Target, an XRE family transcriptional regulator from Eubacteriales: MKESFSKKAVGERLKGFRLSMHMTQKEFAEEMHWDVNTYRKIETGCSLLTSDKAQMLYDKYEIDITYLLTGNKPDFDNHLRQLWLTASRVEKKLILARLISYVEEML

Starting design, a 73-residue minibinder: MSRQEYKEMVLRRLRGYAAEITALEEQLKAVENAPLGGSLTAEEKRKRERKIRIAIHKKATAFLRLVREALNQ

Computed backbone of the complex, before any changes:
């Protein structure tokens, strides 16, 4: 079985999303109307992220479910995510402008 | 639709998303910098920030999806 499908790997990717939204575990669980202790177990890989909870995350955040559950994401998206997560507001504006310029060149 | 018309539509949509993301980032900056007091409690401030962050995430997701679609032509 691929490690990327493991409860631990899923929990790590969920933690990454929560941190990108600048939320504590308590805030995240409360926003979802989930038990905080259950959420903590999911994030650490002690409990399974069930399909109904994954659907709730998608409904609220439009989270990338394929990436969350499987770890599968194009290399392009992974590189952009790293740049975006550490970018200042000025840098984010530049990233968007550069992507638009790239699309304009390629079309 | 012609190739040129498609290109113009894609660029217009990307620029629209980028403008919305930029505006939301400025709104978030303003909320983050707002002093506590009056009707703005720490909890209300965090709630406003959270709402804006969700909106940014959704727009950034739409932007990237369009970039990928355009480049796969």
């Amino acid at each position: 079985m691929k490690e990327s499908f493991s409860k631990k790997a899923v929990g790590e990717r969920l933690k990454g999303f929560r941190l990108s939204m600048h939320m504590t575990q308590k805030e995240f669980a409360e926003e979802m109307h989930w038990d905080v202790n259950t959420y903590r177990k999911i994030e650490t890989g002690c409990s399974l992220l069930t399909s109904d909870k994954a659907q709730m995350l998608y409904d609220k955040y439009e989270i990338d479910i394929t990436y969350l559950l499987t770890g599968n994401k194009p290399d392009f998206d992974n590189h952009l995510r790293q740049l975006w997560l550490t970018a200042s507001r000025v840098e984010k504006k530049l990233i968007l402008a550069r992507l638009i310029s790239y699309v304009e060149e390629m079309l | 639709m012609s190739r040129q018309e498609y290109k113009e539509m894609v660029l217009r949509r990307l620029r629209g998303y980028a403008a919305e993301i930029t505006a939301l980032e400025e709104q978030l900056k303003a909320v983050e910098n707002a002093p506590l007091g009056g009707s703005l409690t720490a909890e209300e401030k965090r709630k406003r920030e959270r709402k804006i962050r969700i909106a940014i995430h959704k727009k950034a997701t739409a932007f990237l999806r369009l970039v990928r679609e355009a480049l796969n032509q």

The site is largely helical. The target offers a hydrophobic surface made of F76, L80, W84 and the stretch from L96 to L107, bordered by charged residues such as D77, R89, K92 and E104. A second patch includes F17, M21, E27, E31, Y61 and E62. The binder lays two helices across the site, the first running from the target's L107 to R89 and the second reaching both patches. All structures and binding outcomes here are computational predictions, and none comes from an assay. Each mutant is built on the running best, initially the starting design, and compared with it. Mutations always name binder residues.

E69→D is predicted to leave binding essentially unchanged. Neither acid keeps a steady contact with the target from this position on helix 2, so the shorter side chain has little to lose. Contacts shift elsewhere without net effect, and the mutation is not kept.

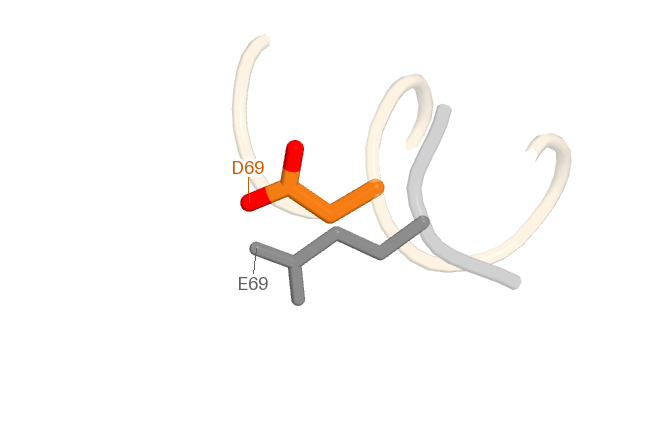
E69→D, with no target residue near enough to draw; close-ups show the old side chain in gray, the new one in orange and target residues in blue. Throughout, dashed lines are the polar contacts of just the one model drawn; the discussion ignores those that don't recur across predictions.

F63→P + V67→A is predicted to diminish binding severely. In the running best, these helix 2 residues cover the target's hydrophobic surface, F63 against L96, L99 and I100, and V67 against F76 and V103. The mutant cannot be placed on the target with confidence. Both mutations remove nonpolar bulk and proline may also distort the helix, but their shares cannot be separated.

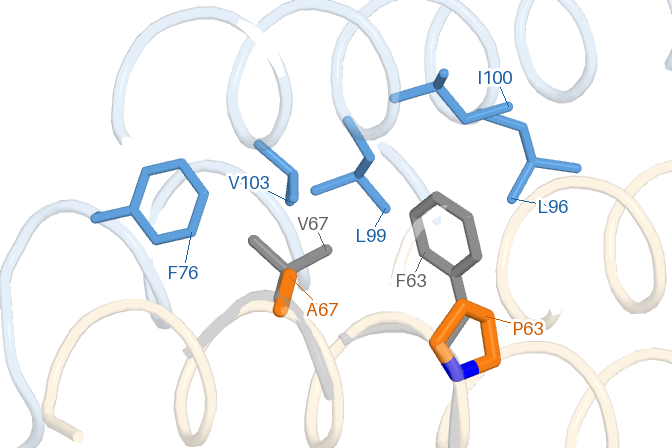
F63→P + V67→A, with target F76, L96, L99, I100 and V103.

E25→R + R50→V is predicted to diminish binding. E25, on helix 1, forms salt bridges with the target's R89 and K92, whereas arginine puts a positive charge beside K92. On helix 2, valine keeps R50's packing against target M23 and E31 but cannot reproduce its salt bridges to E27 and E31. Poorer charge pairing at either position could account for the loss.

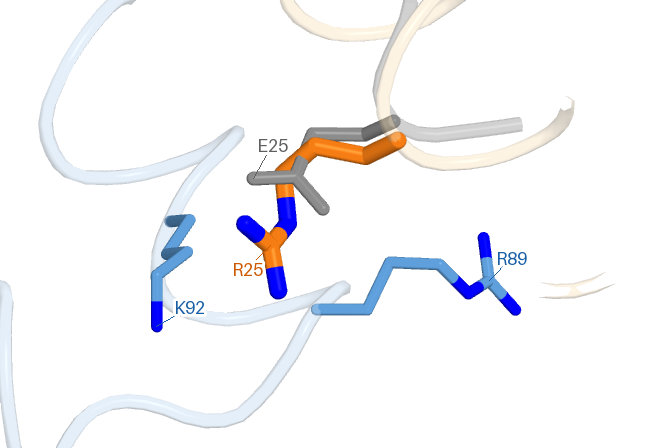
E25→R, with target R89 and K92.

With R3→N + R46→Y, predicted binding stays about level. R3 only grazes the target's L107, and asparagine finds no lasting partner. Tyrosine gives up R46's salt bridge to target E27, and the binder's R50 loses its bridge to the same acid. Pairing with E27 therefore seems dispensable, and the starting design stays in place.

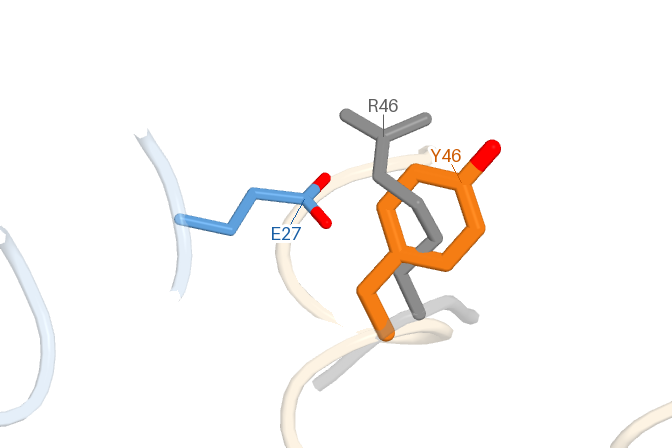
R46→Y, with target E27.

K29→E + I54→A is likewise predicted to make little difference. Glutamate lies against the target's R89 as lysine does, without forming a salt bridge despite its complementary charge. Alanine at 54 retains contact with target Y61 but no longer reaches M21. Neither mutation is carried forward.

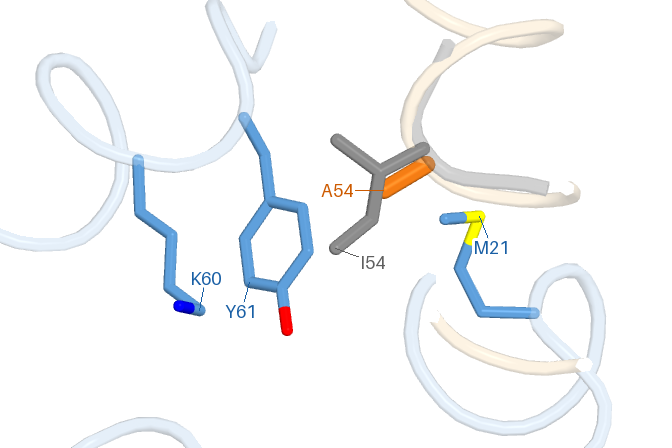
I54→A, with target M21, K60 and Y61.

K58→R has no clear effect on predicted binding. Lysine rests against the target's E62, and arginine adds a salt bridge to it and a hydrogen bond to the backbone of target K60. The extra polar contacts bring no net gain, perhaps because water competes for the same groups, and lysine stays.

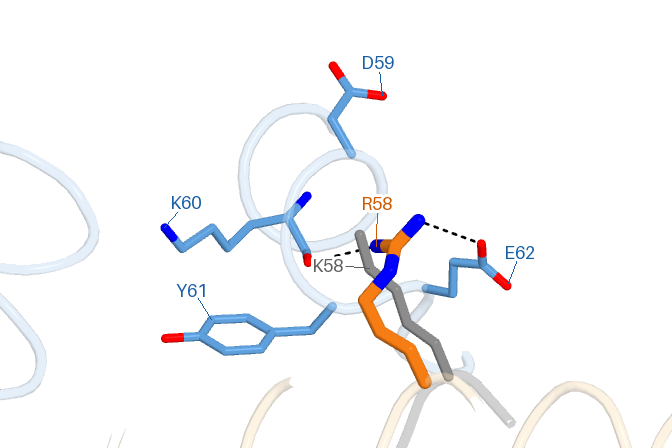
K58→R, with target D59, K60, Y61 and E62.

F63→I is predicted to diminish binding. Isoleucine is still hydrophobic, but it only brushes the target's L96 and L99 and misses I100, all of which the phenyl ring covers. The position appears to need reach and breadth as well as nonpolar character.

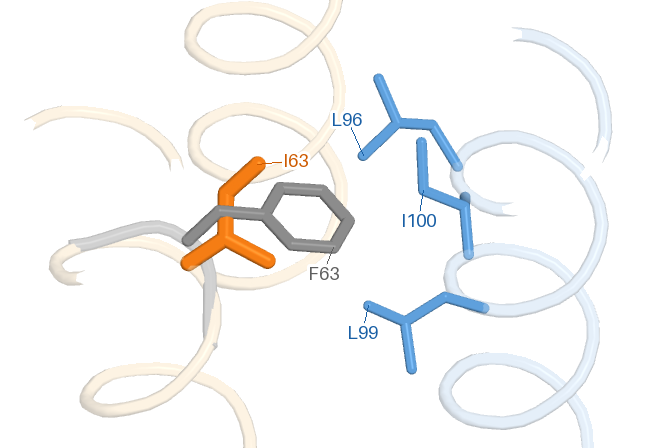
F63→I, with target L96, L99 and I100.

For L14→Y, the prediction is diminished binding. Leucine on helix 1 fits against the target's I100 and V103, while tyrosine keeps only V103. The binder's K7 and R15 also lose their hold on target E104, suggesting that the larger, more polar ring disturbs the seating of this part of the helix.

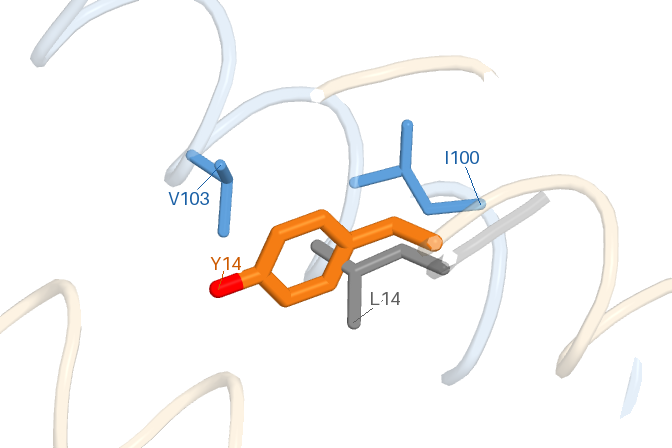
L14→Y, with target I100 and V103.

H57→F is predicted to be roughly neutral. Phenylalanine preserves histidine's packing against the target's F17 and M21 but cannot make its hydrogen bond to the backbone of Y61. Either ring seems adequate on this patch, and histidine is retained.

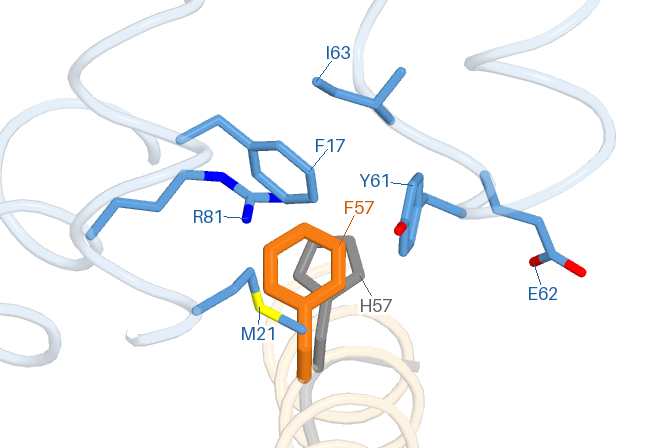
H57→F, with target F17, M21, Y61, E62, I63 and R81.

V10→M + L71→M leaves predicted binding much as it is. Methionine at 10 meets the target's L107 just as valine does. At 71, near the end of helix 2, it keeps target Y102 and M106 and exchanges V103 for F76. These look like equivalent hydrophobic arrangements, and the running best does not change.

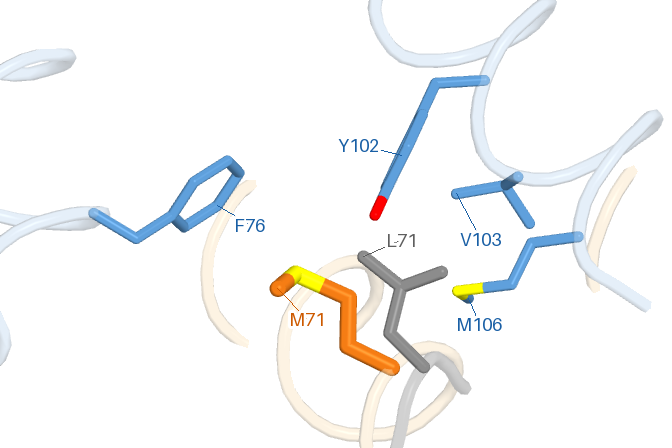
L71→M, with target F76, Y102, V103 and M106.

R15→N + A60→M is predicted to boost binding. Asparagine on helix 1 stays against the target's I100 but forfeits arginine's salt bridge to E104. On helix 2, alanine hardly reaches target W84, whereas methionine packs against its indole ring. Filling that space is a plausible source of the gain, although this mutant alone cannot assign the credit. Both mutations enter the running best.

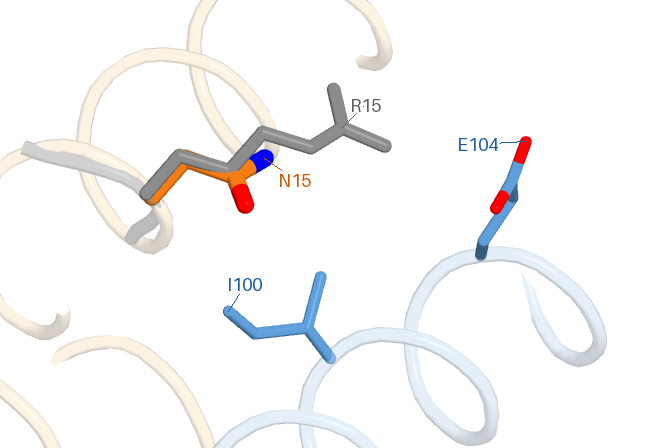
R15→N, with target I100 and E104.

E26→W + K58→R is predicted to diminish binding. Tryptophan, like the glutamate it replaces on helix 1, only skims the target's R89. Arginine again pairs with target E62 and hydrogen bonds to the backbone, now at D59 as well as K60. Since K58→R alone is neutral in the starting design, suspicion falls on W26, but the contacts do not explain the loss.

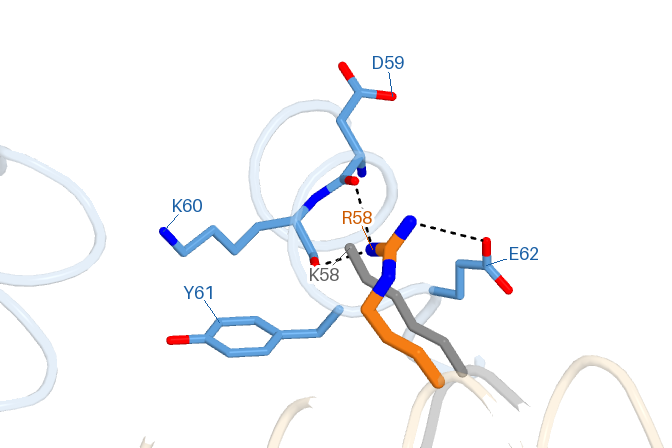
K58→R, with target D59, K60, Y61 and E62.

Y6→F + N15→R is predicted to hold binding about steady. Position 6 loses a marginal contact with the target's L107, and the restored arginine recovers its salt bridge to E104. This apparent indifference to residue 15 points to M60 as the likelier source of the earlier gain. The running best keeps Y6 and N15.

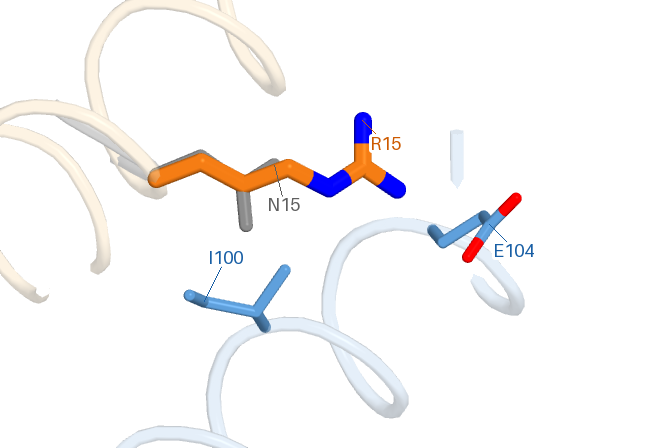
N15→R, with target I100 and E104.

K7→R produces no appreciable change in predicted binding. Near the start of helix 1, lysine hydrogen bonds to the backbone of the target's E104 and L107. Arginine keeps the bond to E104 and the packing against L107, and trades the other bond for a salt bridge with E104. The exchange seems even and is not adopted.

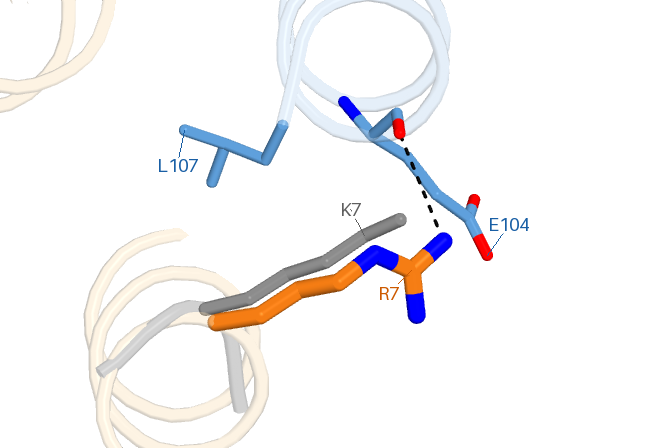
K7→R, with target E104 and L107.

F63→D is predicted to diminish binding sharply, and no reliable bound arrangement emerges. A short, charged side chain replaces the ring that covers the target's L96, L99 and I100. Burying a carboxylate there would cost its hydration with no partner in return. As with proline and isoleucine, the broad nonpolar face of phenylalanine is probably what is missed.

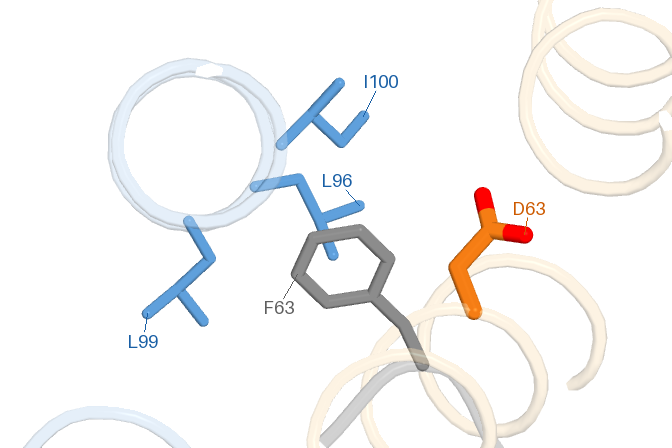
F63→D, with target L96, L99 and I100.

K7→E + L71→F is predicted to leave binding about the same. Glutamate loses lysine's backbone hydrogen bonds but still lies against the target's L107, and phenylalanine meets target Y102, V103 and M106 as leucine does. Unless the two effects cancel, position 7 tolerates either charge and position 71 accepts varied hydrophobic shapes. Neither mutation is kept.

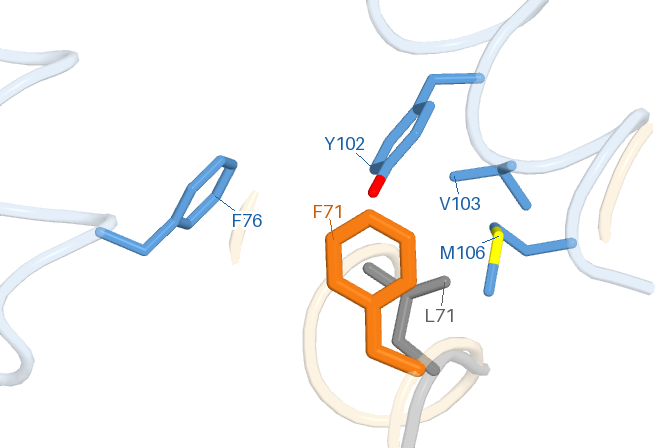
L71→F, with target F76, Y102, V103 and M106.

V67→Y is predicted to boost binding. In the running best, valine reaches only the target's V103, while tyrosine spans F76, L99 and V103. One helical turn from the binder's F63, the ring probably covers hydrophobic surface that valine is too small to reach. Y67 joins the running best.

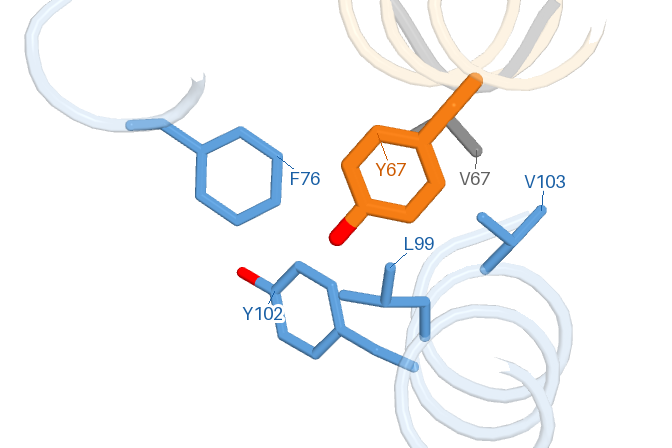
V67→Y, with target F76, L99, Y102 and V103.

L64→M is also predicted to boost binding. Leucine contacts the target's L80, and methionine keeps that contact while extending to F76. Its longer, unbranched chain seems better suited to the space beside the binder's Y67. The mutation is carried forward.

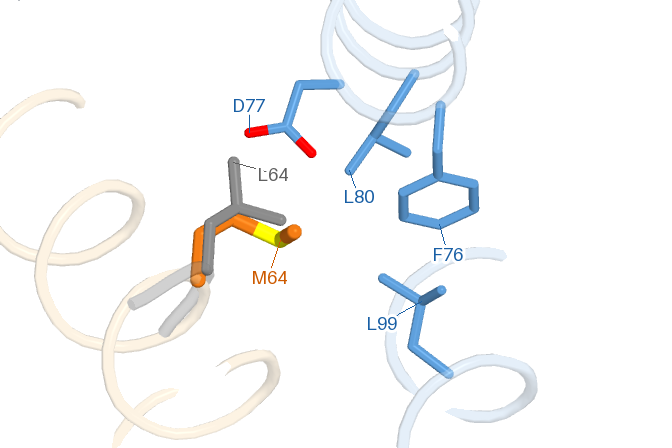
L64→M, with target F76, D77, L80 and L99.

The overall best design carries R15→N + A60→M + L64→M + V67→Y. It is predicted to bind far better than the starting design, with a confidently modelled interface.

Final design: MSRQEYKEMVLRRLNGYAAEITALEEQLKAVENAPLGGSLTAEEKRKRERKIRIAIHKKMTAFMRLYREALNQ

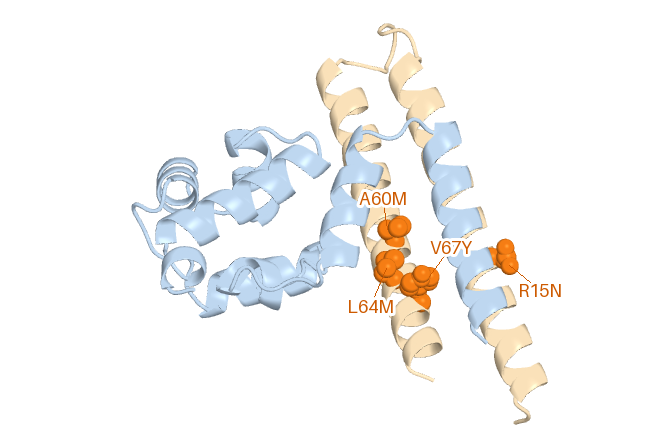
The final complex, with the target in pale blue, the binder in pale orange and the side chains that differ from the start as orange spheres.

Against this target, the predictions favor a well-filled hydrophobic face on the binder's helix 2. Position 63 prefers phenylalanine over the target's L96, L99 and I100, and proline, isoleucine and aspartate are best avoided there. Around it, the favored residues have the reach to cover more surface: tyrosine at 67 against target F76, L99 and V103, methionine at 64 against F76 and L80, and probably methionine at 60 against W84 and L96. On helix 1, position 14 prefers leucine to tyrosine beside target I100 and V103, so added bulk seems to help only where there is room.

The predictions are more permissive at binder positions 10 and 71, which accept different hydrophobic side chains, and at 57, which takes either ring tested. Extra salt bridges from positions 7, 15 and 58 bring no predicted benefit. It is prudent, however, to keep E25 facing the target's R89 and K92 and R50 facing E27 and E31, since replacing them together diminishes predicted binding, and to be wary of tryptophan at 26.